# Side-chain swaps in a minibinder against RlpA

The target was endolytic peptidoglycan transglycosylase RlpA from Alphaproteobacteria.

Target sequence: MVSTVRHALFTLAVTAGLAASGLGATDAQARGAHAQSGVASWYGPGFQGRRTANGERFNTHAMTAAHRTLPFGTRVRVTNRTNGRSVVVRINDRGPFVGGRVIDLSNASARALGVSGTARVSLARL

Starting binder: SLEEQIKAAKRMVEDHKEYIEIAEKQLKKYRKKLKKDPNDEEAQLYVEIFEDKLEGYKAGLKEFKELLKEAKEALKEEQQ

A model of the two together, with the target as the first chain:
């Protein structure tokens, strides 16, 4: 049944928090590992009070972040690979949608992590 | 359910439209500041950040619009 295959792909994409770009189930197997790494950025000014994907209001002072696929509410340790600092953030938004970017940090999280522009990070789901 | 996924995709489309507007507003603001003072390091940083974010939000908007279309088609097929 063709619609069953589409539903499986759609469900996987929603679980992944992405359009049907299709991080497959095999990529999901590695999700809990320390293997996810990439470039972090942050929101910049202007987002205070705007709605995030999970429906709450963005707070520049809260330790929160956007991730393409992790369930809302997931706690993630983000480690800046350049300076060794770590922070724990709660996922409350979706994105980033640019290749190589793995997480967008709240303003407070970026500051605590020592990020002014971008940084290479590793992510560990808690 | 497909209905819940459609609802979530609609929210993502609307949120990305708002985020695009924010990024465009900030880019305009900081590009103006940078034109007045090319050595304004804060403006240099924020232009870089928001150029990247605008690209990402536009890509995300396109992806969620496509996902929404596919989910609506899937729901329609399921109802047949």
């Amino acid at each position: 049944m063709v619609s069953t295959v589409r539903h499986a792909l759609f469900t996987l994409a929603v679980t992944a928090g992405l359009a049907a770009s299709g991080l497959g189930a095999t990529d999901a197997q590695a999700r809990g590992a320390h293997a996810q790494s990439g470039v972090a950025s942050w929101y910049g000014p202007g987002f205070q009070g705007r709605r995030t994907a999970n429906g709450e209001r963005f707070n520049t002072h809260a330790m929160t972040a956007a991730h393409r696929t992790l369930p809302f509410g997931t706690r993630v340790r983000v480690t800046n690979r350049t300076n060794g600092r770590s922070v724990v953030v709660r996922i409350n938004d979706r994105g980033p949608f640019v290749g190589g970017r793995v997480i967008d940090l709240s303003n407070a999280s970026a500051r605590a992590l020592g990020v002014s522009g971008t940084a290479r990070v590793s992510l560990a789901r808690l | 359910s497909l209905e819940e996924q459609i609802k979530a995709a609609k929210r993502m489309v609307e949120d990305h439209k708002e985020y695009i507007e924010i990024a465009e507003k900030q880019l305009k603001k900081y590009r103006k500041k940078l034109k007045k003072d090319p050595n304004d390091e804060e403006a240099q940083l924020y232009v870089e950040i928001f150029e990247d974010k605008l690209e990402g939000y536009k890509a995300g908007l396109k992806e969620f619009k496509e996902l929404l279309k596919e989910a609506k088609e899937a729901l329609k097929e399921e109802q047949q």

All structures here were predicted, and every verdict on binding was computed from them rather than measured.

## Helix 1 and the target's R51 region

Trial 1 made the swap Y19R on binder helix 1. The tyrosine had rested against target F47 and hydrogen-bonded to D93 and the R51 backbone. The variant was predicted to bind far better and became the running best. Arginine kept the F47 and R51 contacts and formed a salt bridge with D93, so pairing that carboxylate with a positive charge probably drove the gain.

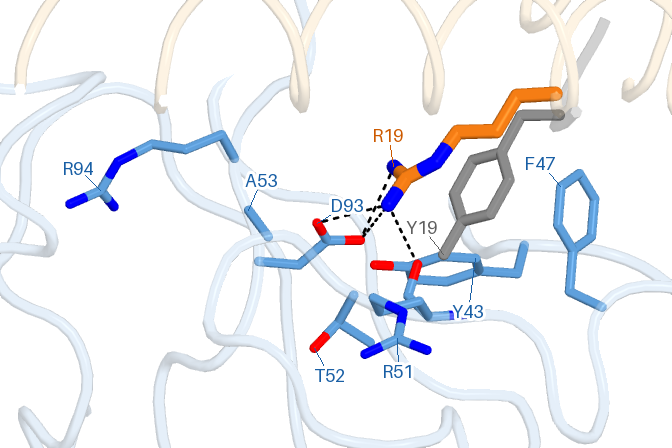
Y19R beside target F47, R51 and D93, with the old side chain gray, the new one orange and target residues blue. Here and below, any dashes link polar atoms that lie close in one sampled model; a bond that most other predictions lack is treated as absent in the text.

Trial 2 combined D15Y on helix 1 with F50L on helix 2. D15 had grazed target R51 and T52, while F50 covered target G44, P45 and F47. Predicted binding was essentially unchanged, and neither swap was kept. In a shifted pose, the tyrosine met target T52 and A53 and hydrogen-bonded to D93, but leucine reached only P45. A gain may have offset a loss.

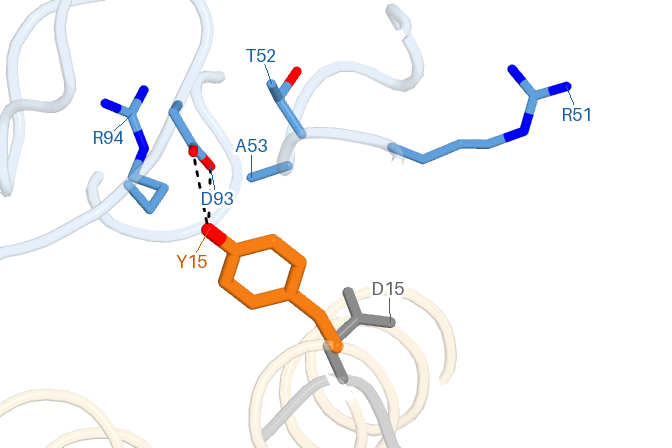
D15Y near target T52, A53 and D93.

Trial 3 tested R11K on helix 1, where arginine had hydrogen-bonded to the target's A53 backbone. It ranked lower. Lysine only brushed target T52 and A53, suggesting that charge alone could not replace arginine's reach and hydrogen-bonding geometry.

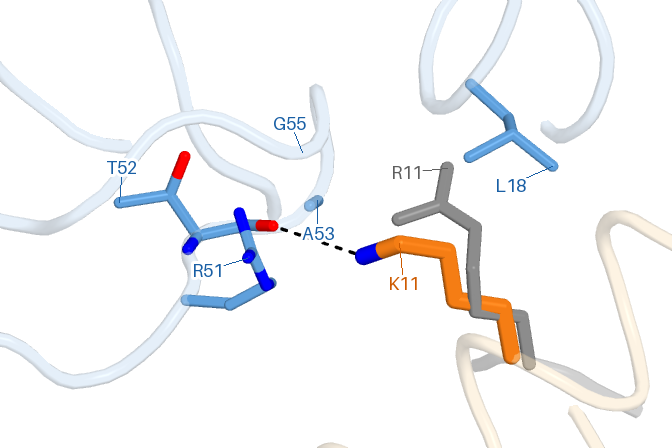
R11K near target R51, T52 and A53.

## Helix 2 and the target's W42 region

Trial 4 brought together Q5Y and H16Y on helix 1 and K53E on helix 2. Q5 and H16 had lightly touched target T11 and F97, respectively. K53 had hydrogen-bonded to target S41 and the W42 backbone, leaned on Y43 and formed a salt bridge with D104. The set was predicted to impair binding severely. The pose moved, and although the tyrosines found target V14 and F97, glutamate lost the lysine's contacts and sat near D104. Repulsion between the acids was a likely cause, though K53E was never tested alone.

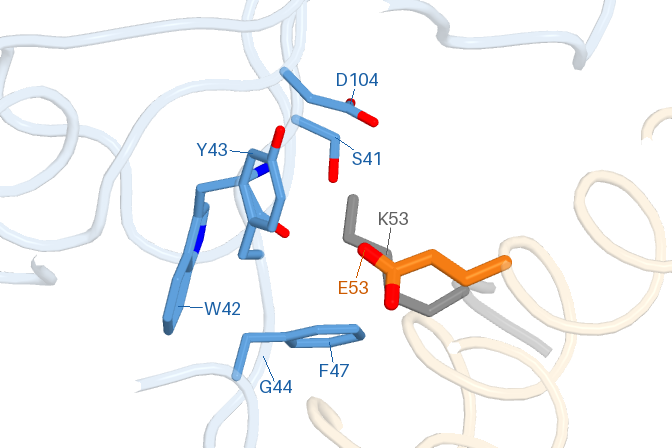
K53E near target S41, W42, Y43 and D104.

Trial 5 made I49Q, L67V and A71L on helix 2. I49 had lain against target W42 and L67 against target F10, while A71 had no steady partner. Predicted binding got worse. Glutamine hydrogen-bonded to the W42 backbone, and neither of the other new residues engaged the target. The polar bond may not have repaid the lost hydrophobic contact.

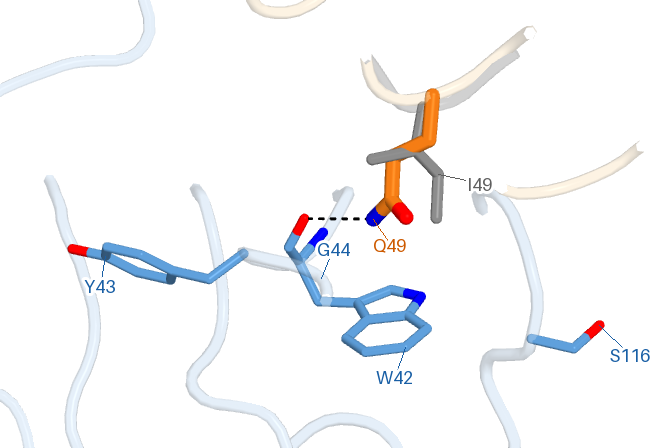
I49Q near target W42 and S116.

In trial 6, Y46R replaced a helix 2 ring that had sat against target W42 and P45. The design ranked far lower. It could not be placed reliably on the target, so its contacts were unknown. A flexible, charged side chain plausibly suited those nonpolar rings poorly.

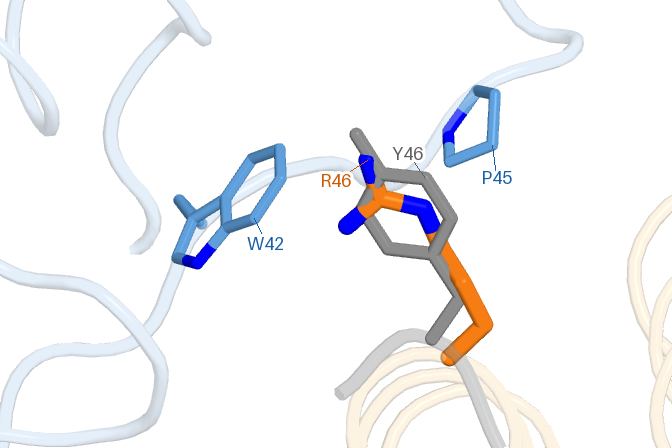
Y46R with target W42 and P45.

## Helix 1 and the target's N-terminal stretch

Trial 7 joined Q5L and R19M with L68F on helix 2. Q5 had skimmed target T11, L68 had no stable contact, and R19 had held target F47, R51 and D93. Together they were predicted to diminish binding. The pose shifted, with the new leucine on target L9 and L12 and the phenylalanine unengaged. Methionine touched target F47 and R50 but lacked arginine's salt bridge and backbone hydrogen bond, a likely cost.

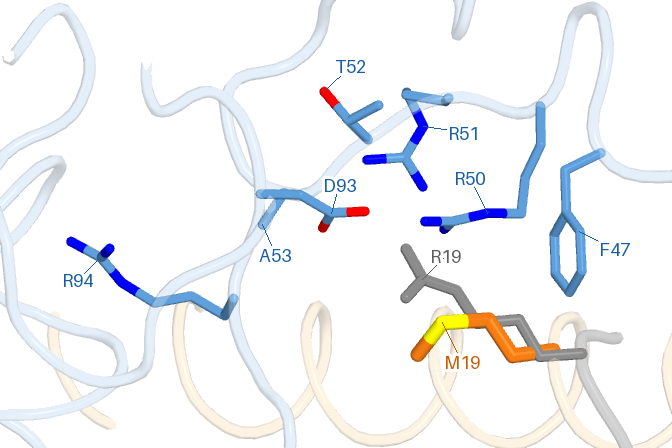
R19M near target F47, R50, R51 and D93.

Trial 8 put A9L, R11K and Q26E into helix 1. A9 had no regular partner, while R11 and Q26 had hydrogen-bonded to the backbones of target A53 and P45, respectively. This variant was predicted to bind much worse. Leucine reached target V14 and glutamate lay against P45 and G46, but both backbone bonds disappeared, as did the one from binder R19 to target R51. R11K probably contributed, given trial 3.

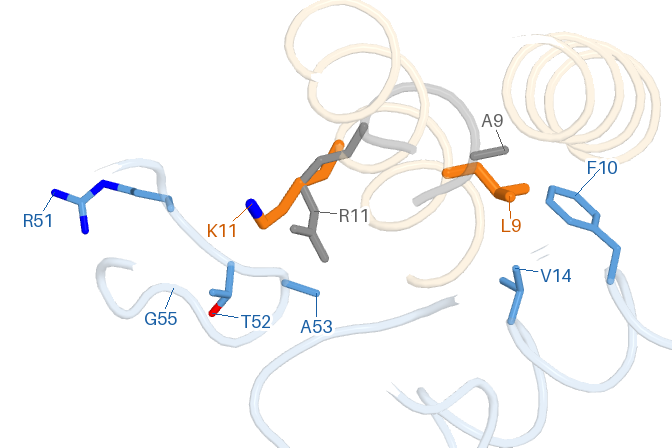
R11K and A9L with target F10, V14, R51 and A53.

Trial 9 tried Q5F, A9W and Y30V, all on helix 1. Q5 and Y30 had only grazed target T11 and P45, and A9 had been free. The result ranked far lower. The new rings met target V14, G17 and L18, valine made no lasting contact, and binder D52 ended up near the like-charged target D104. That repulsion may have hurt, but the contacts singled out no swap.

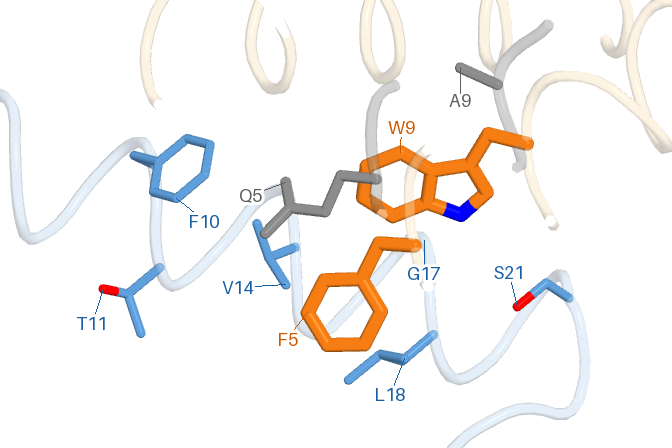
Q5F and A9W near target V14, G17 and L18.

## The P45 loop and the interface edges

Trial 10 paired I49L with F50L, whose original side chains had covered target W42 and the G44, P45 and F47 patch. The pair was predicted to impair binding. As the pose shifted, binder L49 stayed on W42, but L50 kept only P45, and R19 lost its bond to the target's R51 backbone. Leucine seemed to cover this loop less well than phenylalanine, here without the possible compensation from D15Y.

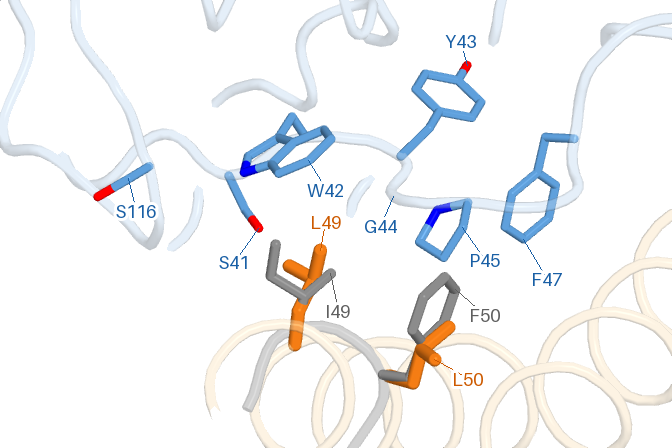
I49L and F50L near target W42, G44, P45 and F47.

Trial 11 combined R11S with the helix 2 swaps Y46M and E63H. The old residues had, respectively, bonded to the target's A53 backbone, rested on W42 and P45, and formed a salt bridge with R68. The design ranked lower. Methionine preserved the tyrosine's contacts, whereas serine and histidine merely brushed target R51 and F97. The lost polar interactions offered a plausible explanation.

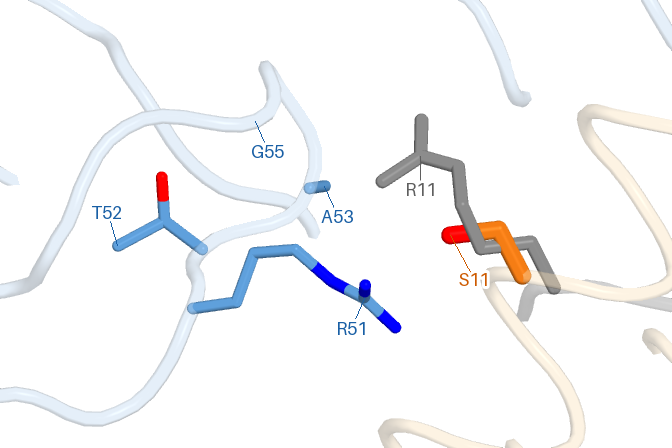
R11S near target R51, T52 and A53.

Trial 12, Y30F, removed the hydroxyl from a ring at the fringe of target P45. The ranking held about level, and the running best stayed. Phenylalanine settled against P45, suggesting that the hydroxyl had added little.

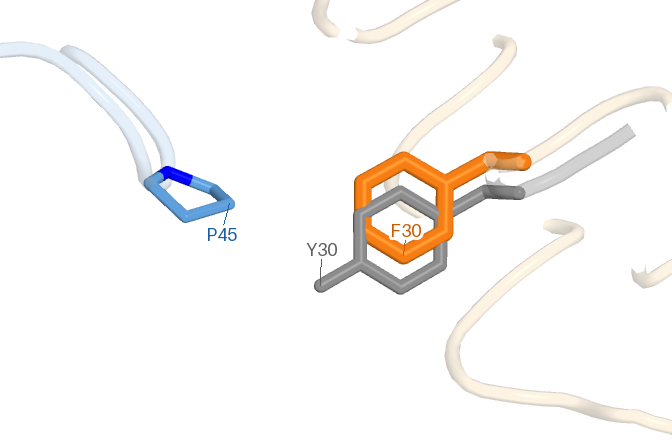
Y30F beside target P45.

Trial 13 made A8Q and Q26A on helix 1 and L67E on helix 2. A8 had lacked a partner, Q26 had bonded to the target's P45 backbone, and L67 had touched target F10. The trio was predicted to improve binding and was carried forward as the running best. None of the new residues made steady target contact, although binder E18 gained a salt bridge with target R50. That bridge had also appeared in lower-ranked variants, so the contacts did not explain the gain.

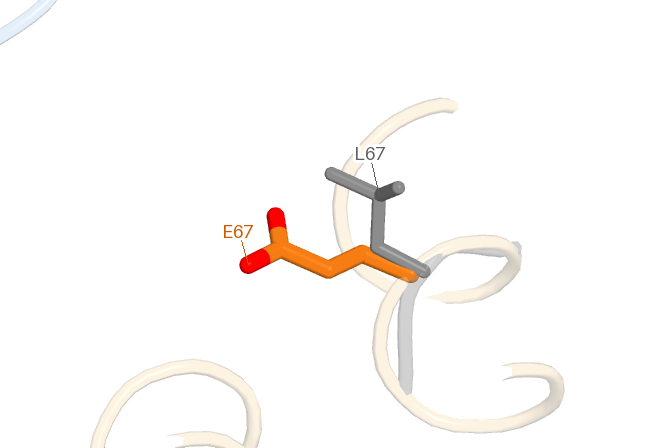
L67E, with the old binder laid onto the new pose and no target residue close enough to draw.

## Around target R50, R51 and R101

Trial 14 tested M12V and E18Y on helix 1 with Y57H on helix 2. M12 had contacted target A53 and R94, E18 had paired with target R50, and Y57 had leaned on target F47. Predicted binding fell sharply, and no dependable pose emerged. Shrinking two contact residues while removing a salt bridge may have been too much, but their effects could not be separated.

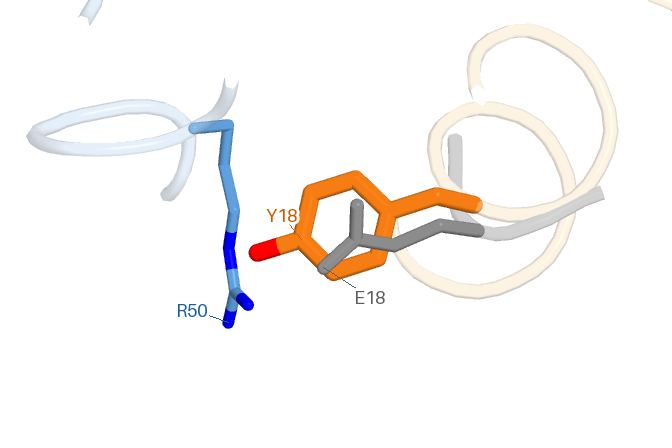
E18Y beside target R50, with the variant laid onto the earlier design's pose.

Trial 15 revisited D15Y alone. In this running best, D15 formed a salt bridge with target R51. The swap was predicted to diminish binding. Tyrosine again met target T52 and A53 and hydrogen-bonded to D93. Unlike in trial 2, it displaced a charge pair, which was apparently worth more.

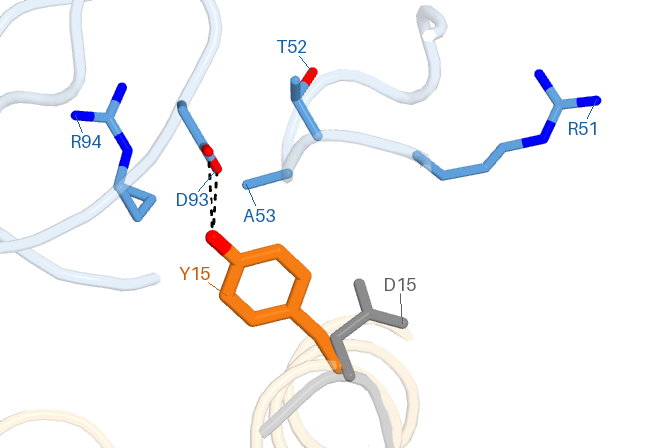
D15Y near target R51, A53 and D93, with the old binder laid onto the new pose.

Trial 16 coupled D15E with Y30F. D15 had been paired with target R51, and Y30 had just reached target P45. The variant ranked much lower. Glutamate still touched R51 but moved its salt bridge to R50, phenylalanine had no steady contact, and binder H16 came off target F97. Since Y30F had been neutral in an earlier background, the longer acid was the likelier cause.

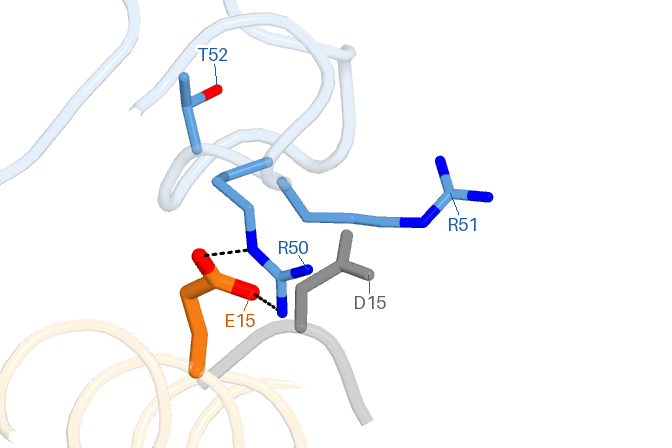
D15E near target R50, R51 and T52.

Trial 17 made D52I and G56D on helix 2. D52 had formed a salt bridge with target R101, and G56 had scarcely reached target F97 and V98. The pair was predicted to boost binding and was kept. Isoleucine lay against R101, while the new aspartate took over the salt bridge, contacted target P96 and F97, and hydrogen-bonded to the F97 and V98 backbone. Moving the acid one helical turn probably anchored this loop well enough to outweigh its closeness to target D104 and the loss of binder K53's hydrogen bonds.

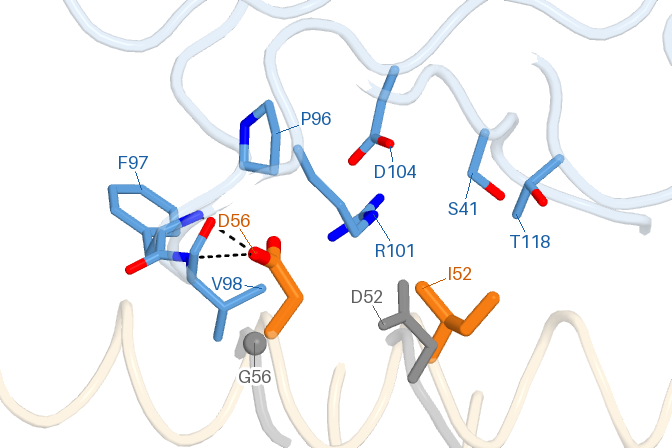
G56D and D52I near target F97, V98, R101 and D104.

## What this target wants from a binder

The overall best design came from trial 17 and carried A8Q, Y19R, Q26A, D52I, G56D and L67E. It was predicted to bind far better than the start, with a confidently modelled interface in which binder Q8 now hydrogen-bonded to the target's A53 backbone.

Final binder: SLEEQIKQAKRMVEDHKERIEIAEKALKKYRKKLKKDPNDEEAQLYVEIFEIKLEDYKAGLKEFKEELKEAKEALKEEQQ

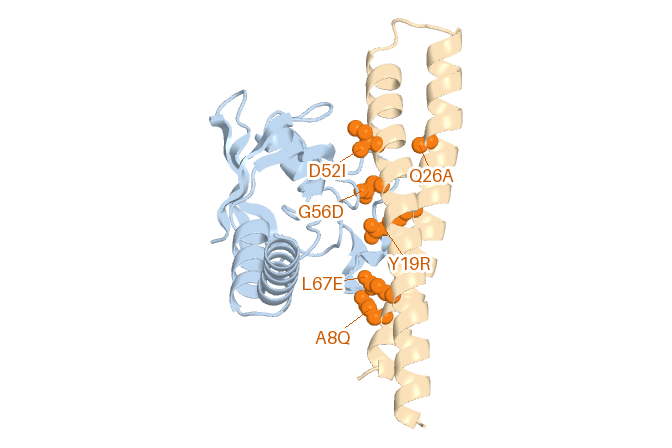
The final complex, with the target pale blue, the binder pale orange and side chains that differ from the start as orange spheres.

On binder helix 1, the predictions most clearly favored arginine at 19, facing target D93. They also favored arginine over lysine at 11 and a short acid at 15 for target R51, with binder E18 pairing with target R50.

On helix 2, they favored aromatic residues at 46 and 50 and isoleucine at 49, covering target W42, P45 and F47. Beside these sat lysine at 53 for target D104, and isoleucine at 52 with aspartate at 56 for the loop from target P96 to R101. Apart from position 46, this evidence came from combined swaps.

The predictions argued against arginine at 46, an acid at 53, and treating conservative swaps as harmless. Added hydrophobic contact with the target's N-terminal stretch never accompanied a higher rank, whereas well-placed charge pairs supported by backbone hydrogen bonds did.